# Side-chain swaps in a minibinder against a bacterial Ig-like domain

The surface this binder covers on its target, a bacterial Ig-like domain-containing protein, is made mostly of loops, rich in glycine and proline and bordered by short stretches of strand and helix. The binder is a 64-residue miniprotein with three helices. All structures and binding effects described here are computational predictions, not measurements.

Target sequence: MKRAAVWLVFVAYFAWGCGDDGDGNSLSRPQITATPTATSTVQPTPSPTPQAAQHDHILLGSHHAGGGELMAHFDFAQGFAELTDQQCIGGQGDACAGGTIVYSGTSPAFETVGDEDAEEHLQPLLPGTRVRLEIVAIDAGVQVQFGGVVLDRAGQSVVLGDAPFHVHGTWQLVLSASVDPTHGSYAVTFRFVAEGSTYEPSSPYTLRLAVADDHHAAALASGG

Starting binder: SLSPAEIIQILLAQLKNPDLTPEQKEQIYALIAVYQKEIMDQIREEHPEAFGEESLRRWRERQQ

Each mutant carries one swap and is compared with the template, meaning the best design so far. Swaps always refer to binder residues.

## 1. I32A

Q: What does I32A, in helix 2, do to the starting design?

A: Predicted affinity falls sharply. The binder's Ile32 packs against the target's Ala65, whereas the alanine mutant cannot be placed on the target with confidence. A lone methyl group probably falls short of the small target side chain that isoleucine reaches.

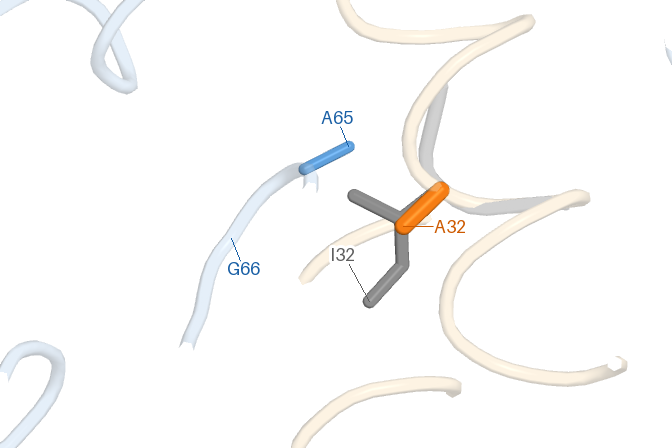
I32A near the target's Ala65 and Gly66, with the old side chain in gray, the new one in orange and target residues in blue. Each close-up shows one of several predicted models, with close polar atoms joined by dashes; the text goes by what most predictions agree on, which may be fewer bonds.

## 2. Y29W

Q: How does Y29W, one turn earlier in helix 2, compare?

A: It is strongly disfavored by the calculation. The binder's Tyr29 lies against the target's His64 and Gly67, and with tryptophan no reliable pose emerges. Both residues are aromatic, but the larger double ring may not fit where tyrosine does.

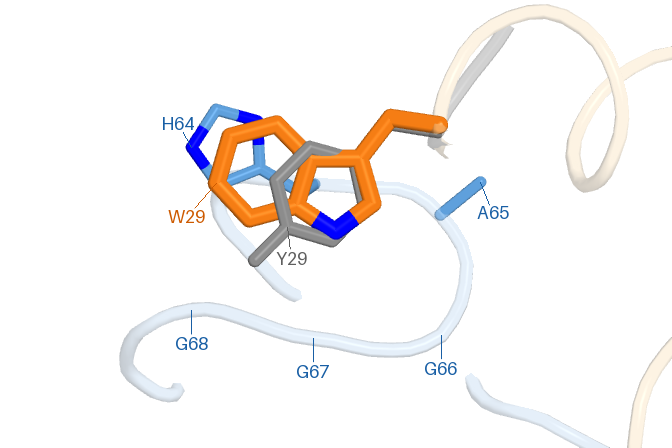
Y29W beside the target loop from His64 to Gly68.

## 3. I32K

Q: What happens when I32K puts a charge into helix 2?

A: The predicted effect is strongly negative. Isoleucine's contact with the target's Ala65 gives way to an uncertain placement of the whole binder. Lysine is long enough, but it is flexible and charged, which likely suits this nonpolar contact poorly.

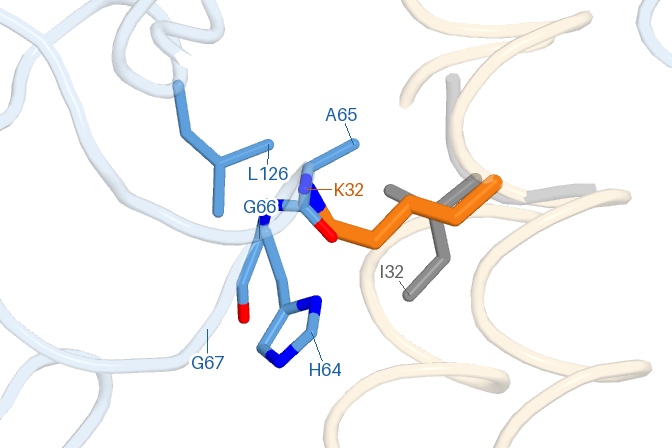
I32K with the target's His64 to Gly67 and Leu126.

## 4. R58P

Q: How does helix 3 take R58P?

A: The mutant ranks far lower. The binder's Arg58 has no lasting contact with the target, yet the proline version has no dependable pose. Proline lacks the backbone NH that a helix needs, so the damage may be to the binder's own shape.

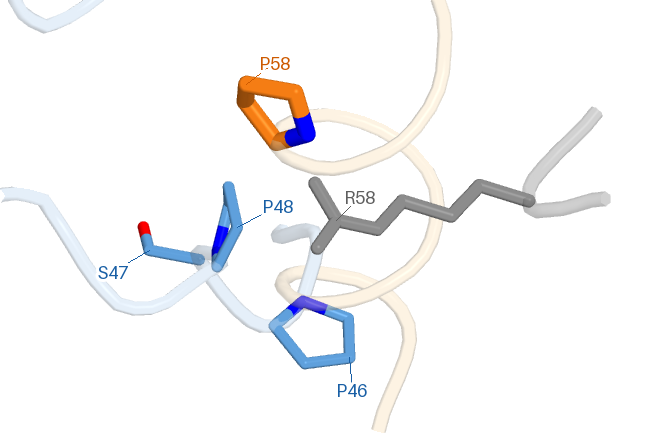
R58P near the target's Pro46, Ser47 and Pro48.

## 5. I10W

Q: What comes of I10W, a larger side chain in helix 1?

A: Predicted affinity is essentially unchanged, and the template stays. The pose shifts, but neither isoleucine nor tryptophan touches the target consistently here, so the extra bulk seems to have nothing to act on.

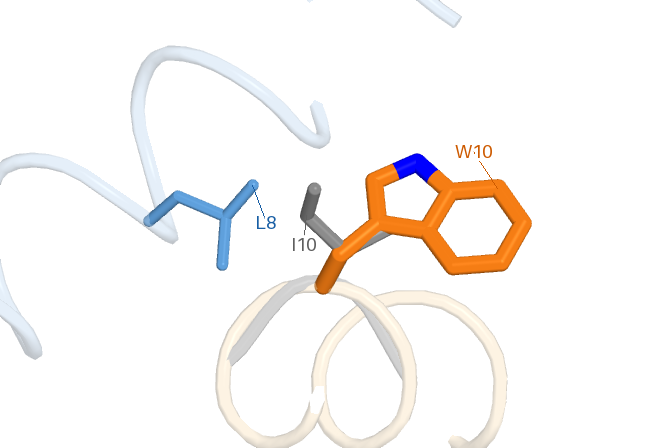
I10W with the target's Leu8.

## 6. I32L

Q: How does I32L, a swap between isomers, fare?

A: The predicted effect is negative. Leucine packs on the target's Ala65 as isoleucine does, though the pose moves. It costs less than alanine or lysine, which suggests that nonpolar bulk does part of the job and isoleucine's branching near the backbone refines the fit.

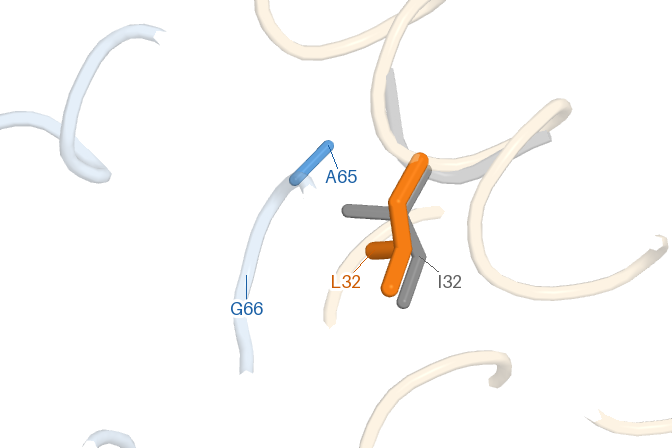
I32L next to the target's Ala65 and Gly66.

## 7. Q36N

Q: What does Q36N, which shortens an amide side chain in helix 2, do?

A: Predicted affinity rises, and this mutant becomes the template. The binder's Gln36 hydrogen-bonds to the backbone of the target's Pro124 and Leu125 and packs on Pro124 and Leu126. Asn36 keeps only the bond to Pro124 and the packing on Leu126.

As the pose shifts, however, the binder's Met40 gains packing on the target's Pro124, and the backbone of the binder's Gly52 forms a hydrogen bond with the target's Glu111. The shorter amide may let the binder settle so that other residues engage.

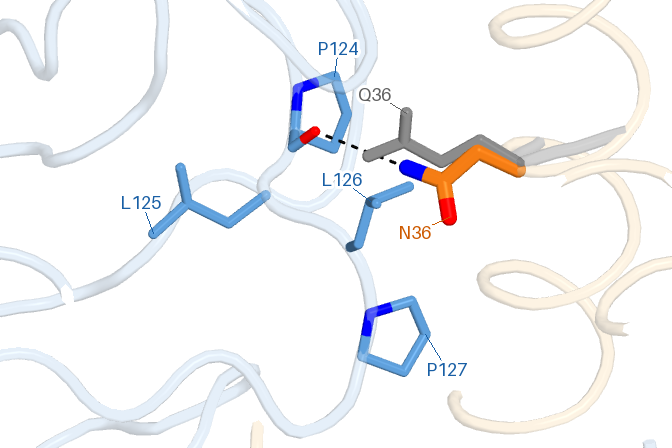
Q36N against the target segment from Pro124 to Pro127.

## 8. Y29E

Q: What follows from Y29E, an acid in place of a ring?

A: This mutant ranks far below the template. Tyr29 packs on the target's His64; glutamate also packs there and adds a hydrogen bond to it, but the binder adopts a different pose. The new bond apparently cannot replace the flat surface of tyrosine.

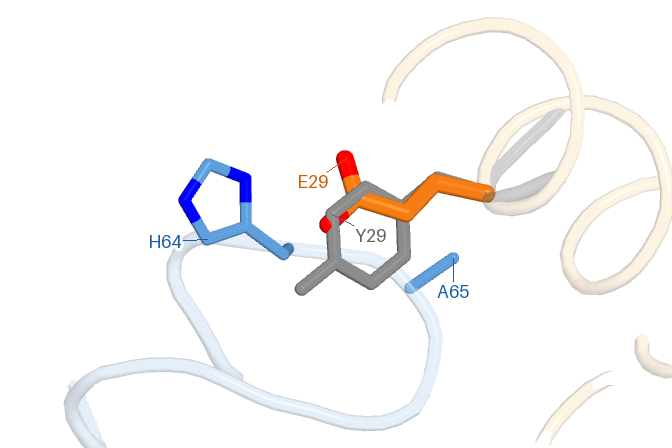
Y29E beside the target's His64 and Ala65.

## 9. E26D

Q: How does E26D, a shorter acid in helix 2, compare?

A: The predicted effect is neutral, so the swap is not kept. The binder's Glu26 only grazes the target's His64, and aspartate makes no regular contact in a shifted pose. So marginal a touch probably contributes little.

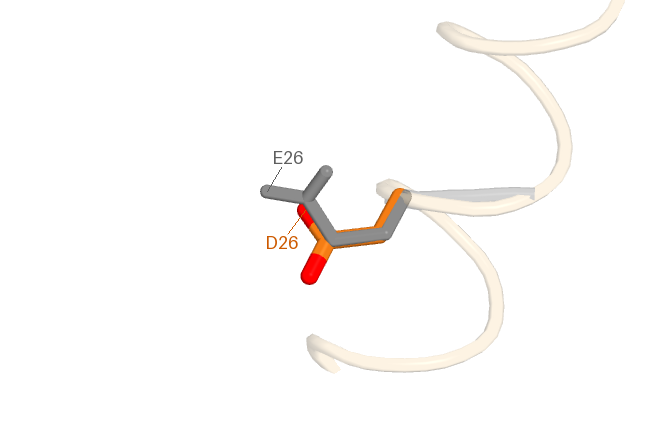
E26D, with no target residue near enough to be drawn.

## 10. F51P

Q: What does F51P do in the loop after helix 2?

A: It is disfavored by the calculation. The binder's Phe51 rests on the target's Gly114 and Pro164; proline keeps neither contact, and the binder sits differently. The loss of the broad ring is a likely cause, though proline may also reshape the loop.

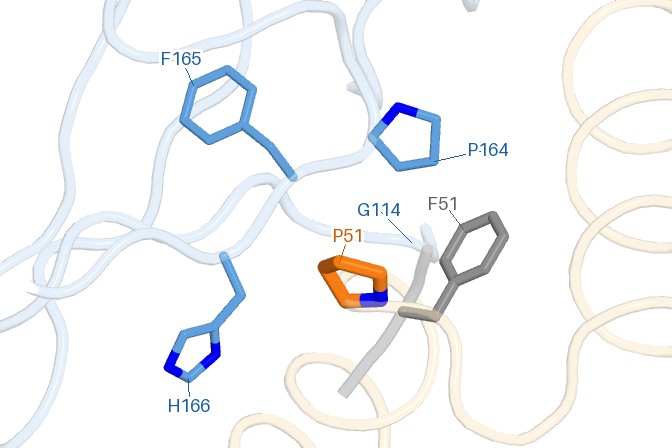
F51P with the target's Gly114, Pro164, Phe165 and His166.

## 11. R62E

Q: What is the effect of R62E, a charge reversal in helix 3?

A: The mutant ranks about level with the template, which is retained. The binder's Arg62 forms a salt bridge with the target's Asp115, while glutamate has no stable contact and the pose shifts. The bridge seems worth little, as is common for ion pairs exposed to water.

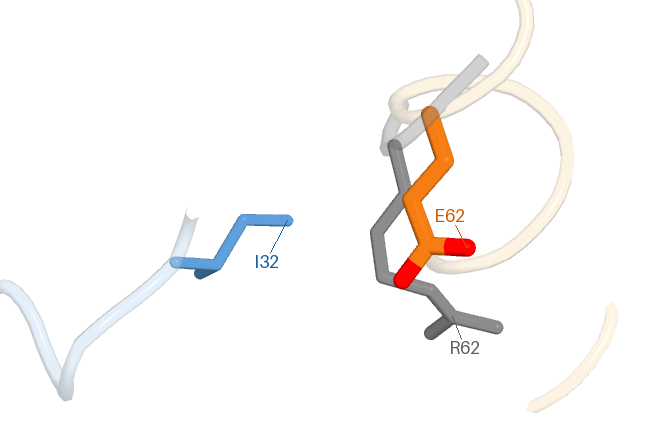
R62E near the target's own Ile32.

## 12. S3I

Q: How does S3I, in the binder's opening loop, fare?

A: Predicted affinity hardly moves, and the swap is left behind. Despite a shift in pose, neither serine nor isoleucine holds a contact with the target. Added nonpolar surface presumably needs a partner to be useful.

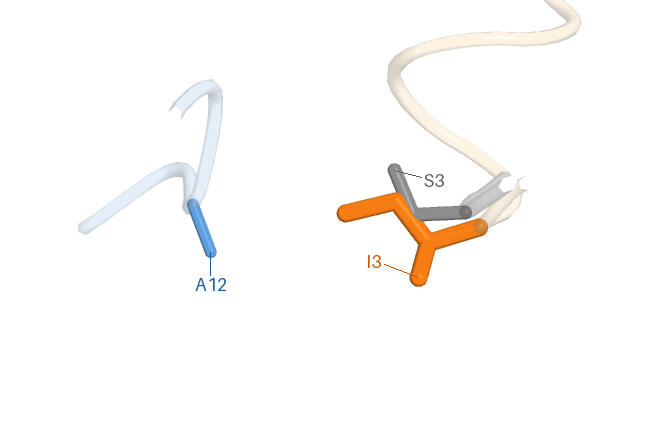
S3I with the target's Ala12.

## 13. Y29Q

Q: What happens with Y29Q, a neutral amide in helix 2?

A: Predicted affinity drops steeply. Tyrosine packs on the target's His64, but the glutamine mutant finds no convincing pose. Glutamate's charge is therefore unlikely to be the whole problem at this position. Together with tryptophan, these mutants point to a need for a ring of tyrosine's size and shape.

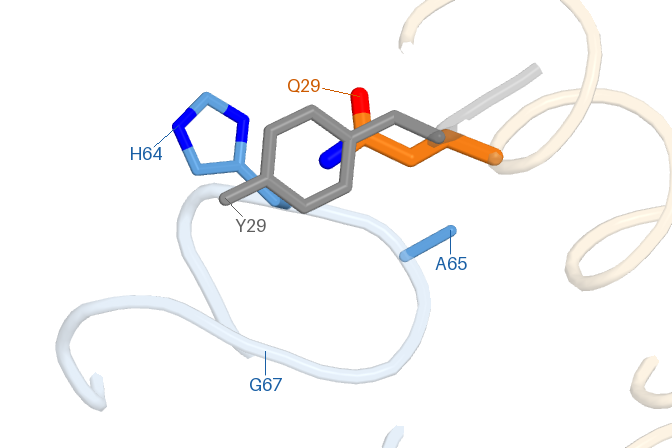
Y29Q near the target's His64, Ala65 and Gly67.

## 14. I8V

Q: What does I8V, which removes one carbon from helix 1, do?

A: The calculation disfavors it heavily. The binder's Ile8 packs on the target's Leu126, and valine does too, but in another pose. The contacts alone do not explain so large a loss; the missing carbon may help set how the binder sits.

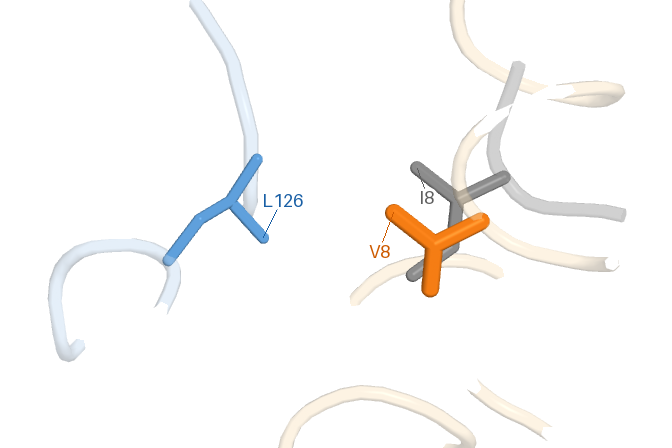
I8V against the target's Leu126.

## 15. R44Y

Q: How does R44Y, a ring in place of a charge in helix 2, compare?

A: The predicted effect is positive, and the swap joins Q36N in the template. The binder's Arg44 packs on the target's Gly114, hydrogen-bonds to its backbone and forms a salt bridge with the target's Asp115. In a shifted pose, Tyr44 keeps just the packing on Gly114.

Glycine leaves its backbone exposed, and a rigid, flat ring may cover it better than a flexible arginine does. As with R62E, giving up a salt bridge to Asp115 brings no net predicted penalty.

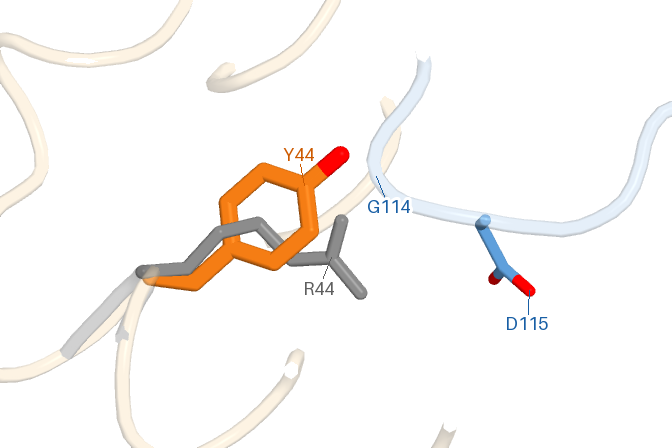
R44Y beside the target's Gly114 and Asp115.

## 16. M40G

Q: What comes of M40G, which removes a side chain from helix 2?

A: The mutant ranks much lower. The binder's Met40 spans the target's Gly114, Pro124 and Pro127, whereas glycine holds none of them and the pose shifts. The swap probably leaves a gap between target loops, and glycine may loosen the helix as well.

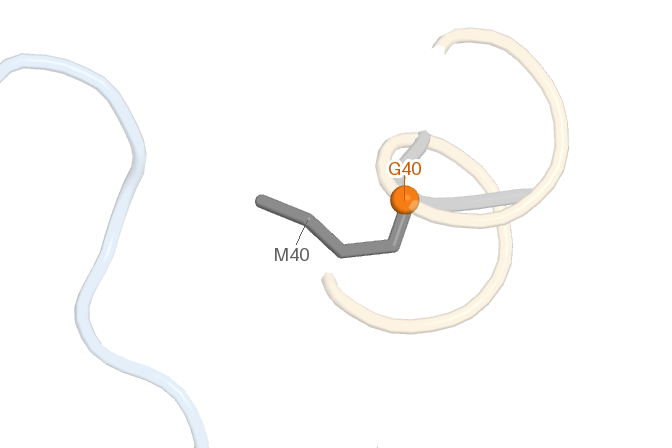
M40G, with no target residue within drawing range.

## 17. N36G

Q: What does N36G, also in helix 2, do?

A: The predicted effect is large and negative. Asn36 bonds to the backbone of the target's Pro124 and packs on Leu126; glycine does neither. The pose shifts, and the binder's Met40 loses its packing on Pro124. Shortening this side chain seems to help only while an amide still reaches the target.

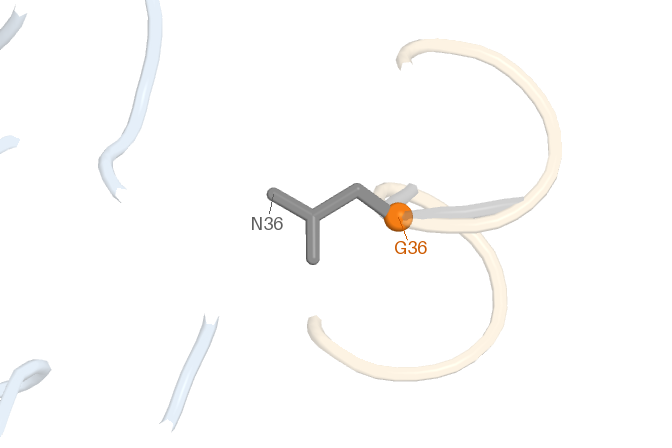
N36G, with no target residue close enough to show.

## The best design and what the target wants

The best design is Q36N/R44Y. It ranks far higher than the starting binder, and its interface is predicted with confidence.

Final binder: SLSPAEIIQILLAQLKNPDLTPEQKEQIYALIAVYNKEIMDQIYEEHPEAFGEESLRRWRERQQ

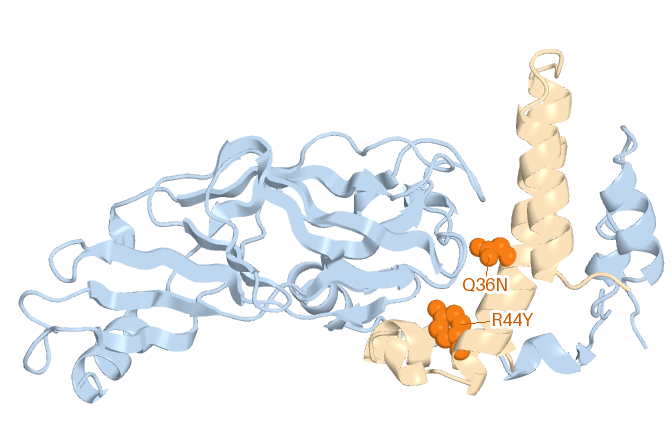
The final complex, with the target in pale blue, the binder in pale orange and the Q36N/R44Y side chains as orange spheres.

The predictions favor shape-matched packing against the target's loops, carried mainly by helix 2. On the binder, they favor Tyr29 against the target's His64, Ile32 against Ala65, and a short amide, Asn36, bonding to the Pro124 backbone. They also favor the long, nonpolar Met40 across the target's Gly114, Pro124 and Pro127, and the ring of Tyr44 on Gly114. Outside that helix, the binder's Ile8 on the target's Leu126 and Phe51 on Gly114 and Pro164 are both preferred to the smaller residues tried.

Other modelled contacts, such as the binder's Ile39 and Ile43 on the target's Pro127, remain untested. Salt bridges to the target's Asp115 appear dispensable, at least one at a time, and the swaps at binder positions 3, 10, 26 and 62 make little predicted difference.

The calculation argues against glycine at binder positions 36 and 40, proline at 51 and 58, and smaller or charged replacements at 29 and 32. At the packing positions, even close relatives are disfavored: valine for Ile8, tryptophan for Tyr29 and leucine for Ile32.